The target is a beta-hydroxyacyl-ACP dehydratase from bacteria.

Target sequence: MRYLLVDRVTGWEAGRFMEGVKNVTLSEDFLEHHFPRFPVMPGSLLVEALAQLAGWLEGAGTGFKSWLLLERVRSVKYYGFALPGDQVALRVEAAGEEEGLRLFKGVAAVEGKRRAVADFAARAVALADYEDPEEQRARFRVLRREAPFPEAMQ

Starting binder, 65 residues: MNLKPEKQTSIDFSPAESENGKLKATEIYEAVDEDGNPVTVKVEYIRRRTVFGEWRFVFKVFVER

Predicted starting complex, target first:
């Protein structure tokens, strides 16, 4: 299943950081098996959300020429569950490079309380090898709420 | 098995040895069963190395008492 785990980008600075949100709903496909009668967002998908946010930072910062693919999770500290009805605040910060991999520190939080903190490494790739850069640019505009819909139509 | 997760204790991403070019994501949970007995739950996924990944659920349960 392909999960789009960043619903909105709320702030960013190229080469430095990006912030966004993931809203957890009861209809999320990943809750089907995790767990019956006790739906919780998988902690690995919190890390995936942070990795996707780092991808958005790289894409937006390079005019959608480059993207970041998750290569390794160096460490994760887990503080609690993200549940249906939660809005998960996501933040990633660039933390240098090591062995040709880009390093990031990421935080997922609900109502100001951390749920996960991760250090991860990602590999830079040409975005065009994976996705249409124009499609990603258009999606980013939606995530920023810079969509082409005029205010009079809202 | 019906489980109540109480906390997630670890997350790991590693190469999927049986599926070239993919990652295996492994989660460990501390939980209780229907009778309130403690159990440890392992959950596995296979993830493609793509822009948004493509996740396939592989579920495994370890029971400890």
């Amino acid at each position: 299943m392909r999960y789009l785990l960043v619903d909105r980008v709320t702030g960013w600075e190229a080469g430095r950081f990006m912030e966004g949100v993931k809203n957890v709903t009861l209809s999320e496909d990943f809750l089907e098996h995790h767990f019956p009668r006790f739906p919780v967002m998988p902690g690995s998908l919190l890390v995936e959300a942070l990795a996707q946010l780092a991808g958005w930072l790289e894409g937006a910062g390079t005019g959608f020429k480059s993207w970041l693919l998750l290569e390794r999770v160096r460490s994760v500290k887990y503080y609690g569950f993200a549940l249906p009805g939660d809005q998960v605040a996501l933040r990633v910060e660039a933390a240098g490079e090591e062995e040709g991999l880009r390093l990031f520190k990421g935080v997922a939080a609900v109502e100001g309380k951390r749920r996960a903190v991760a250090d991860f490494a990602a590999r830079a790739v040409a975005l065009a090898d994976y996705e249409d850069p124009e499609e990603q640019r258009a999606r980013f505009r939606v995530l920023r709420r810079e969509a082409p819909f005029p205010e009079a139509m809202q | 098995m019906n489980l109540k997760p109480e906390k997630q204790t670890s997350i790991d991403f590693s190469p999927a040895e049986s599926e070239n070019g993919k990652l295996k994501a492994t989660e460990i949970y501390e939980a209780v069963d229907e009778d309130g007995n403690p159990v440890t739950v392992k959950v596995e996924y296979i993830r493609r190395r793509t822009v948004f990944g493509e996740w396939r659920f592989v579920f495994k349960v370890f029971v400890e008492r």

Nothing here comes from a lab bench: the structures are computed, and each effect is called from how a structure prediction model scores the interface.

Step 1 makes two mutations in the binder, F52->V and W55->Y. F52, in a loop, packs against the target's R2, L4, Q52, W56 and Q136, and its backbone hydrogen-bonds to Q52. W55, on the last strand, pairs backbone to backbone with the target's M1 and covers Y3, S44, L45 and E48. Does the F52->V, W55->Y variant still hold onto the target as well as before, by prediction?

Result: No, it is predicted to hold on less well, so the starting design remains the incumbent. V52 keeps only the target's L4, while Y55 keeps most of its contacts and adds a hydrogen bond to E48. Valine is probably too small to fill the space of a phenylalanine ring, though the pair was tried only together.

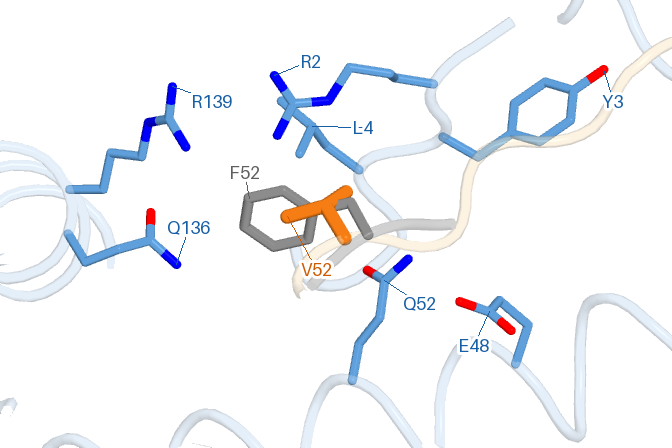
Close-up of F52->V, with the old side chain gray, the new one orange, and target residues including R2, L4, Q52 and Q136 blue. Throughout, dashed lines are the polar contacts of just the one model drawn; the text counts only contacts that most of the models share.

Step 2 turns to the first strand with Q8->I and I11->V. Q8's side chain hydrogen-bonds to the backbone of the target's G43 and packs on Y78; I11 touches S44 and V76. Would Q8->I with I11->V be a predicted step backward for this binder?

Result: No, a step forward, and the double mutant becomes the incumbent. I8 gives up the hydrogen bond but now packs on the target's G43, Y78 and F81, and V11 rests on G43, S44 and Y78. A greasy side chain likely suits the aromatic Y78 and F81 better than a polar one.

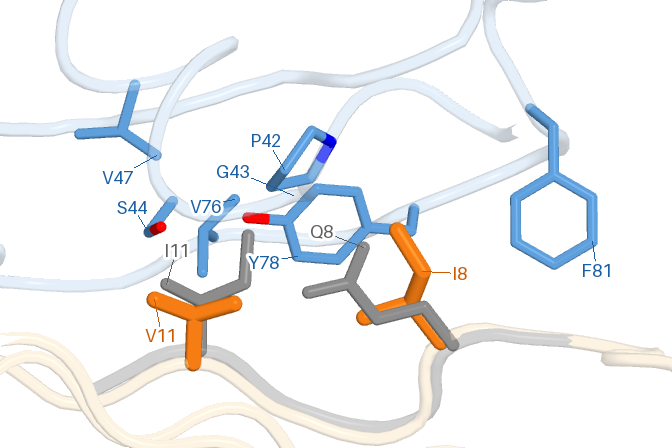
Close-up of Q8->I and I11->V, beside the target's G43, S44, Y78 and F81.

Step 3 tries V11->L and W55->F. V11 sits on the target's G43, S44 and Y78; W55 has the contacts described in step 1. Is this pair likely to make the binder stickier toward the target?

Result: No, likely less sticky, and the incumbent stays. L11 reaches the target's S44, V47, V76 and Y78, but F55 keeps only Y3 and the backbone pairing with M1. The smaller ring probably covers less of the target than tryptophan does.

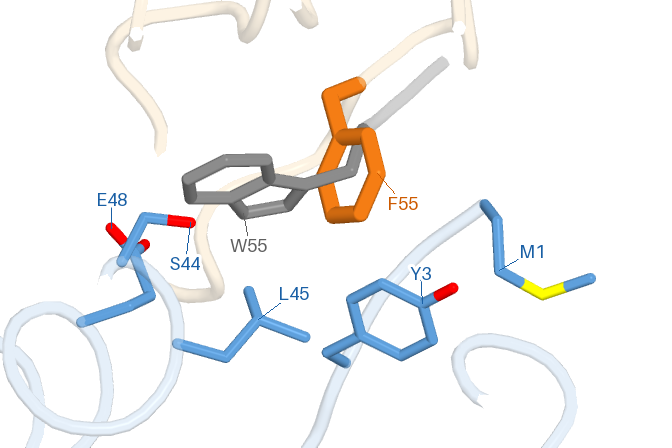
Close-up of W55->F, near the target's M1, Y3, S44, L45 and E48.

Step 4 puts serine at two places, K4->S and Y29->S. K4 packs on the target's F38. Y29, on the second strand, hydrogen-bonds to H34 and to the backbone of G43, and packs on H34, F35 and F81. What is the expected affinity change for the K4->S, Y29->S variant?

Result: A decrease, and a large one; the incumbent stays. S4 still touches the target's F38, but S29 makes no steady contact. Serine is likely too short to replace what tyrosine does there.

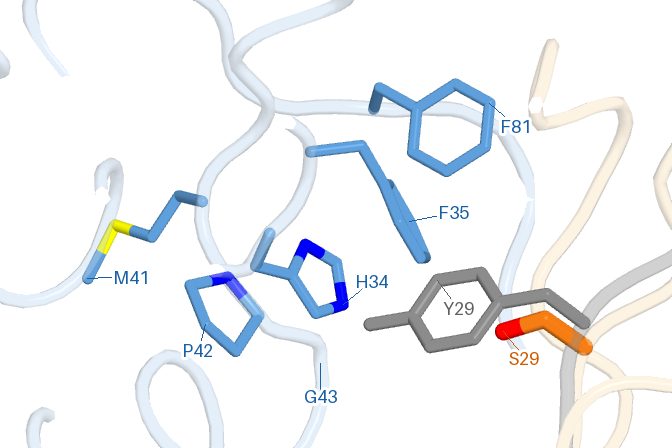
Close-up of Y29->S, facing the target's H34, F35, G43 and F81.

Step 5 combines V51->G and E54->W, both in the loop before the last strand. V51 packs on the target's W67, Y130 and E131; E54 only grazes M1. Does the V51->G, E54->W variant still hold onto the target as well as before, by prediction?

Result: No, the predicted grip is weaker, and the incumbent stays. G51 touches nothing steadily and W54 lands on the target's R2. Nearby, F52 loses R2, L4 and Q52 and picks up Y130 and E131. Glycine has no side chain to cover W67, which may be part of the cost.

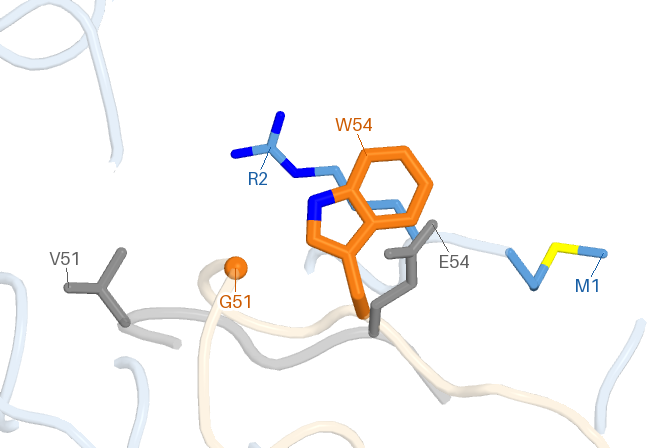
Close-up of V51->G and E54->W, near the target's M1 and R2.

Step 6 pairs E27->K with F52->W. E27, on the second strand, hydrogen-bonds to the target's H34 and S44 and to the backbones of G43 and S44, and packs on P42 and S44. F52 has its step 1 contacts plus W67. Would E27->K with F52->W be a predicted step backward?

Result: Yes, predicted binding worsens greatly, and the incumbent stays. The model cannot settle on a trustworthy pose for this variant, so there are no new contacts to read and no reason to draw from them.

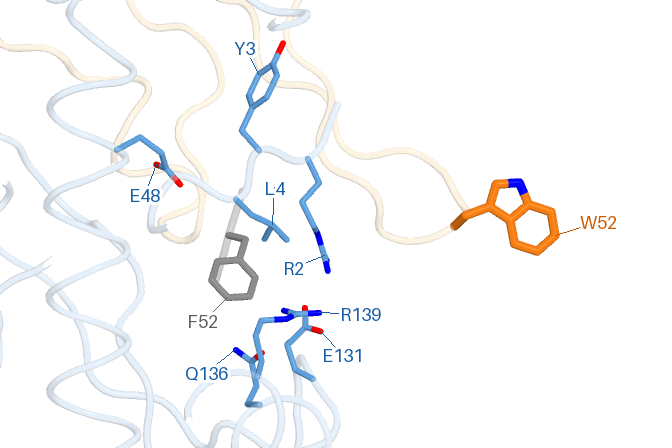
Close-up of F52->W, near the target's R2, L4, E131 and Q136.

Step 7 makes R49->N and E54->I. R49, in a loop, forms a salt bridge with the target's E71 but also sits near the like-charged R123; E54 still just grazes M1. Is this pair likely to make the binder stickier toward the target?

Result: No, likely less sticky, and the incumbent stays. N49 packs on the target's L69 and its side chain hydrogen-bonds to the backbone of L70, while I54 changes little in contact. Losing the charge pairing with E71 is a plausible cause.

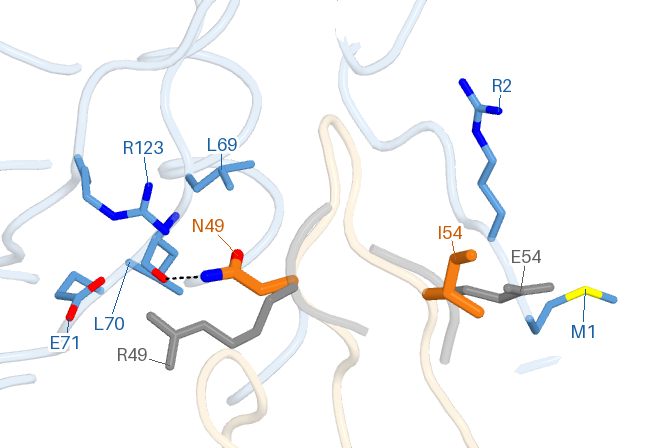
Close-up of R49->N and E54->I, near the target's M1, L69, L70, E71 and R123.

Step 8 makes V51->P and K60->Q. V51 packs on the target's W67, Y130 and E131; K60, on the last strand, lies at the edge of H33 and P36 with little contact. What is the expected affinity change for the V51->P, K60->Q variant?

Result: An increase, and this variant becomes the incumbent. P51 packs on the target's W67, L69 and Y130, and the side chain of Q60 hydrogen-bonds to the backbone of H33. Proline is compact and nonpolar, which probably suits the greasy, aromatic patch beneath it.

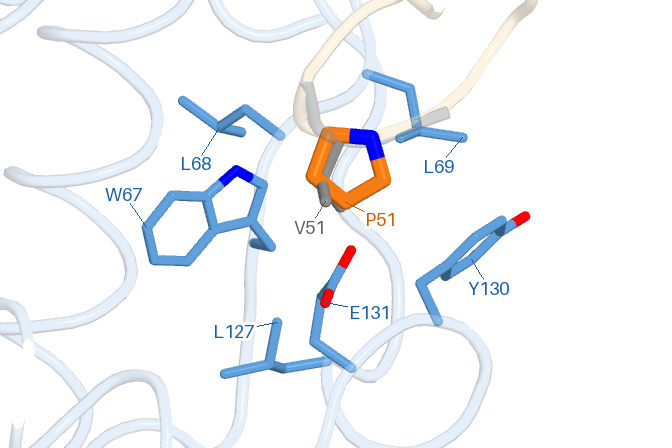
Close-up of V51->P, beside the target's W67, L69, Y130 and E131.

Step 9 makes Y29->N and V43->H on neighboring strands. Y29 has the contacts given in step 4, and V43 packs on the target's H34. Does the Y29->N, V43->H variant still hold onto the target as well as before, by prediction?

Result: Yes, just about as well, but with no gain the incumbent stays. N29 keeps the hydrogen bond to the target's H34 and the packing on F35. H43 packs on H33, H34 and F35, and its side chain hydrogen-bonds to the backbone of H33. The new histidine contacts may offset what asparagine gives up.

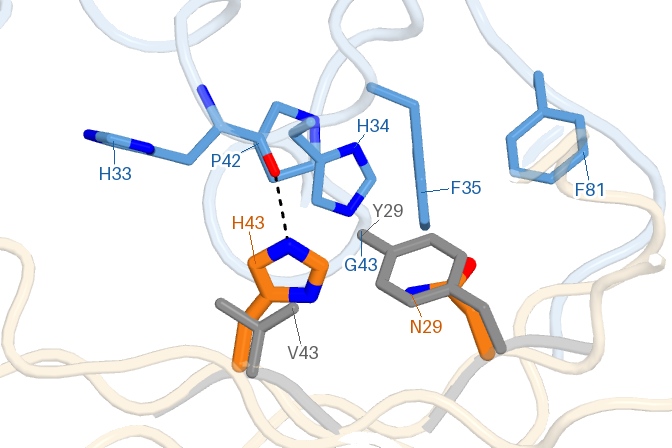
Close-up of Y29->N and V43->H, near the target's H33, H34, F35 and G43.

Step 10 makes V11->I and F52->L. V11 packs on the target's G43, S44 and Y78; F52 now covers R2, L4, Q52, W56, W67, E131 and Q136. Would V11->I with F52->L be a predicted step backward?

Result: Yes, predicted binding worsens greatly, and the incumbent stays. I11 touches the same three residues as V11, but L52 packs only on the target's R2, with a backbone hydrogen bond to Q52. Leucine lacks the broad aromatic ring that seems to fill this site.

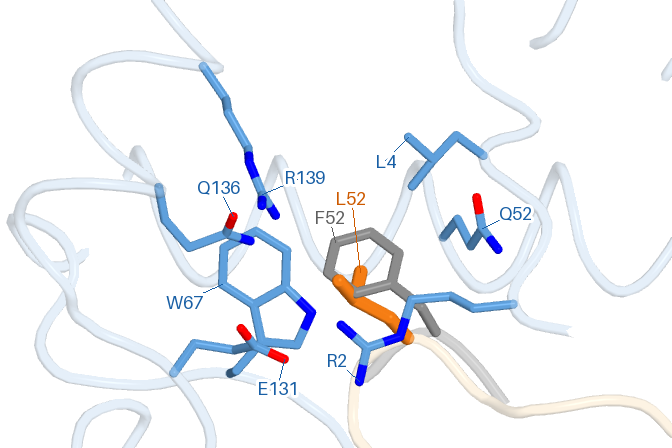
Close-up of F52->L, near the target's R2, L4, Q52, W67 and Q136.

Step 11 makes E27->S and E54->L. E27 hydrogen-bonds to the target's H34 and S44 and to the backbone of S44; E54 now packs on R2. Is this pair likely to make the binder stickier toward the target?

Result: No, likely much less sticky, and the incumbent stays. S27 keeps only the hydrogen bond to the backbone of the target's S44. L54 leaves R2, packs on Y3 and pairs backbone to backbone with M1. Serine is probably too short to keep glutamate's link to H34.

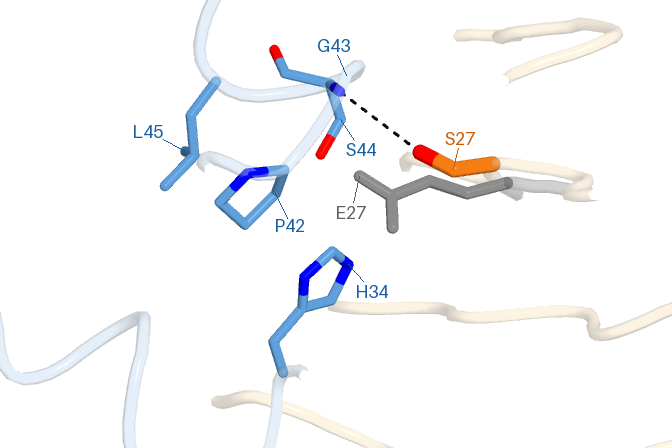
Close-up of E27->S, near the target's H34, P42, G43 and S44.

Step 12 makes R49->V and P51->Y. R49 holds its salt bridge with the target's E71, and P51 packs on W67, L69 and Y130. What is the expected affinity change for the R49->V, P51->Y variant?

Result: A large decrease, so the incumbent stays. V49 packs on the target's L69 but cannot form a salt bridge. Y51 actually gains contacts, packing on R2, W67, Y130 and E131 and hydrogen-bonding to R2 and E131. The lost charge pairing may contribute, but the contacts do not explain so large a drop.

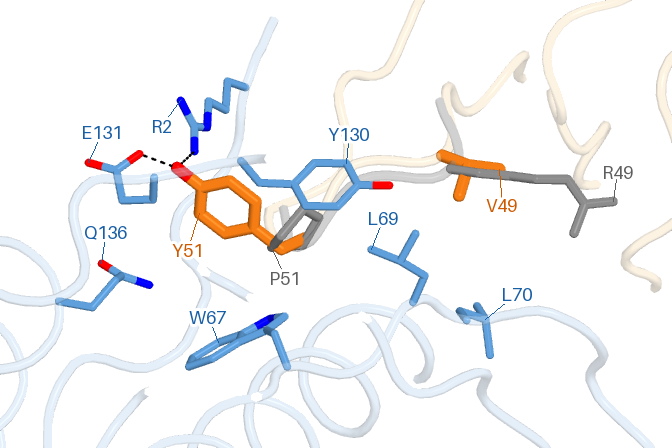
Close-up of R49->V and P51->Y, near the target's R2, W67, L69, E71's neighbor L70, Y130 and E131.

Step 13 makes P5->Q and E27->D. P5, on the first strand, packs on the target's F35, F38 and F81; E27 has the contacts given in step 11. Does the P5->Q, E27->D variant still hold onto the target as well as before, by prediction?

Result: No, its predicted hold is far weaker, and the incumbent stays. Q5 makes no steady contact. D27 still hydrogen-bonds to the target's S44 and its backbone, but only packs on H34. Polar glutamine is likely a poor match for three phenylalanines, though the shorter acid may matter too.

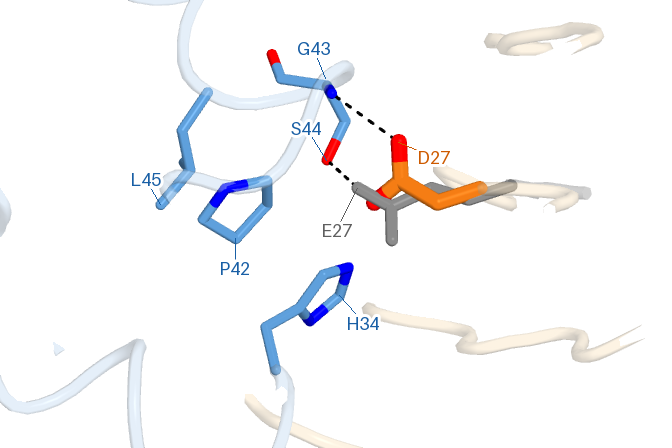
Close-up of E27->D, near the target's H34, P42, G43 and S44.

Step 14 makes K4->R and R49->D. K4 packs on the target's F38, and R49 pairs with E71. Would K4->R with R49->D be a predicted step backward?

Result: No, a step forward, and this variant becomes the incumbent. R4 stays on the target's F38, while D49 forms a salt bridge with R123. Replacing a like charge near R123 with an opposite one may well help, though K4->R came along with it.

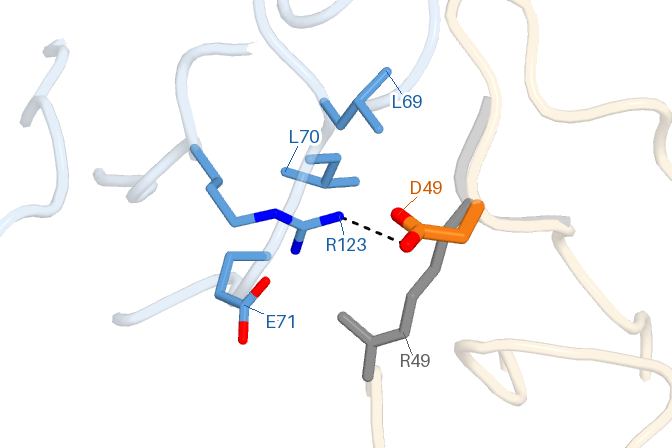
Close-up of R49->D, between the target's E71 and R123.

Step 15 makes S10->R and E54->I. S10, on the first strand, has no steady contact; E54 packs on the target's R2 and forms a salt bridge with it. Is this pair likely to make the binder stickier toward the target?

Result: No, likely much less sticky, and the incumbent stays. R10 packs on the target's G43, Y78 and F81, and its side chain hydrogen-bonds to the backbones of M41 and G80. Yet the whole pose shifts: R4 leaves F38, P5 leaves F35 and F81, and I54 loses the salt bridge. Bulky arginine may be displacing the strand.

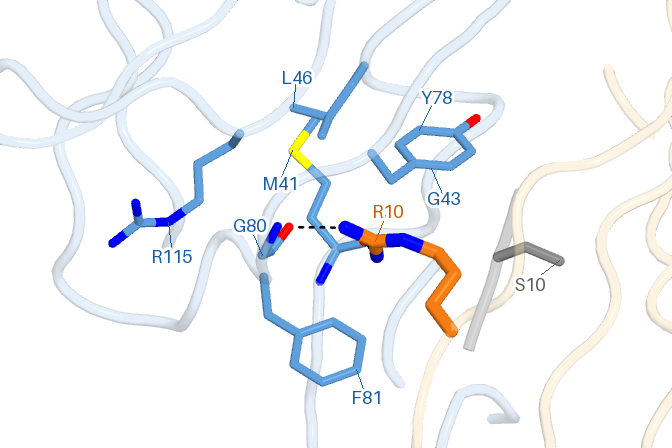
Close-up of S10->R, near the target's M41, G43, Y78, G80 and F81.

Step 16 makes Y45->F and W55->F. Y45, on the third strand, packs on the target's P42; W55 has its step 1 contacts plus a hydrogen bond to E48. What is the expected affinity change for the Y45->F, W55->F variant?

Result: A large decrease, and the incumbent stays. F45 moves to the target's S44. F55 keeps M1, Y3, L45 and E48 but loses S44 and the hydrogen bond, which phenylalanine's side chain cannot make.

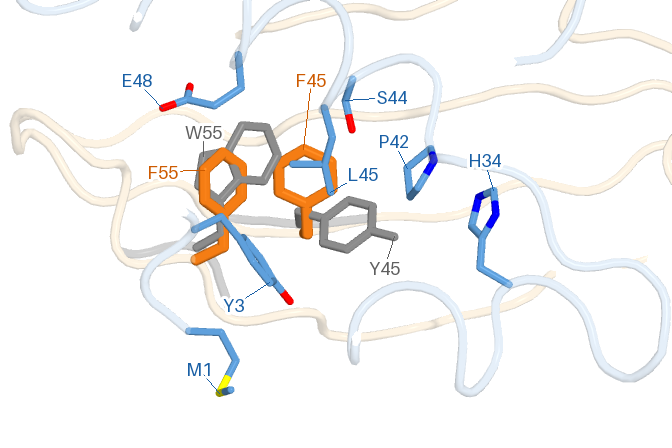
Close-up of Y45->F and W55->F, near the target's M1, Y3, P42, S44 and E48.

Step 17 makes E6->K and E27->K. E6 merely skims the target's F81, and E27 has the full set of contacts given in step 6. Does the E6->K, E27->K variant still hold onto the target as well as before, by prediction?

Result: No, far less well, and the incumbent stays. K6 skims F81 as before, but K27 keeps only a hydrogen bond to the target's H34, and V11 loses G43 and S44. Swapping glutamate's negative charge for a positive one probably disrupts its hydrogen bonds.

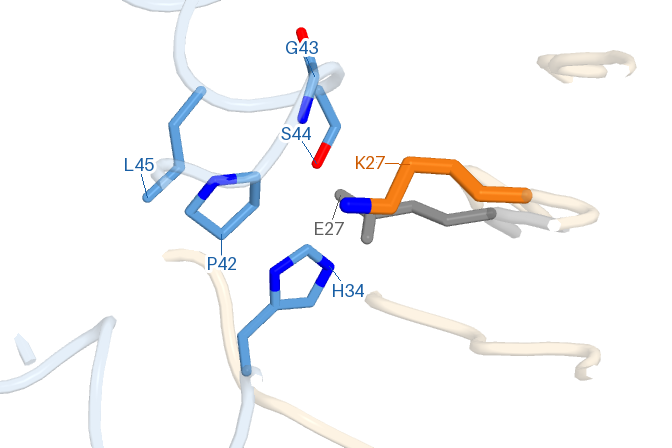
Close-up of E27->K, near the target's H34, P42, G43 and S44.

The overall best is therefore the step 14 variant, predicted to be far better than the starting design. It carries K4->R, Q8->I, I11->V, R49->D, V51->P and K60->Q.

Final design: MNLRPEKITSVDFSPAESENGKLKATEIYEAVDEDGNPVTVKVEYIRRDTPFGEWRFVFQVFVER

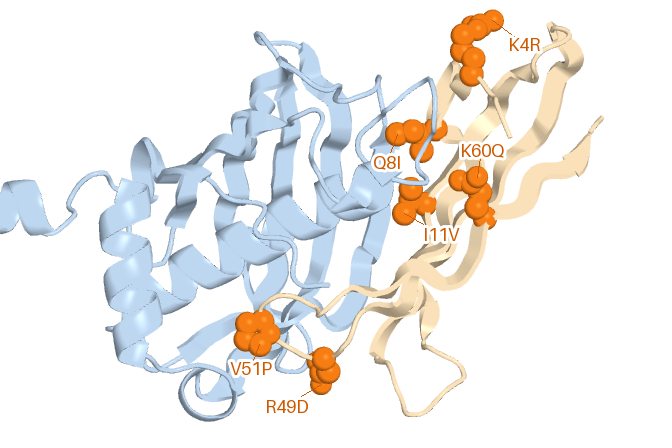
The whole final complex, target pale blue and binder pale orange, with the side chains that differ from the start as orange spheres.

What does this target want from a binder? Every step changed two residues, so each lesson is a leaning of the predictions, not an isolated effect. They favor a glutamate at 27, hydrogen-bonding around the target's H34, G43 and S44; serine, aspartate and lysine there all came in losing pairs. They favor large aromatics at 52 and 55: phenylalanine at 52, against R2, L4 and Q52, and tryptophan at 55, against Y3, L45 and E48. At 5 and 8, nonpolar side chains suit the target's F35, F38, Y78 and F81, and at 11 a small valine fits beside G43 and S44. At 51, compact proline suits W67, L69 and Y130, where glycine and tyrosine fared worse in their pairs. At 49, an acid facing R123 looks best, and uncharged residues are best avoided. At 29, tyrosine serves well; asparagine held even alongside histidine at 43, but serine did not. Keeping glutamate at 54, near R2, is the safer choice, as is avoiding a bulky arginine at 10, since more contacts there came with a shifted pose.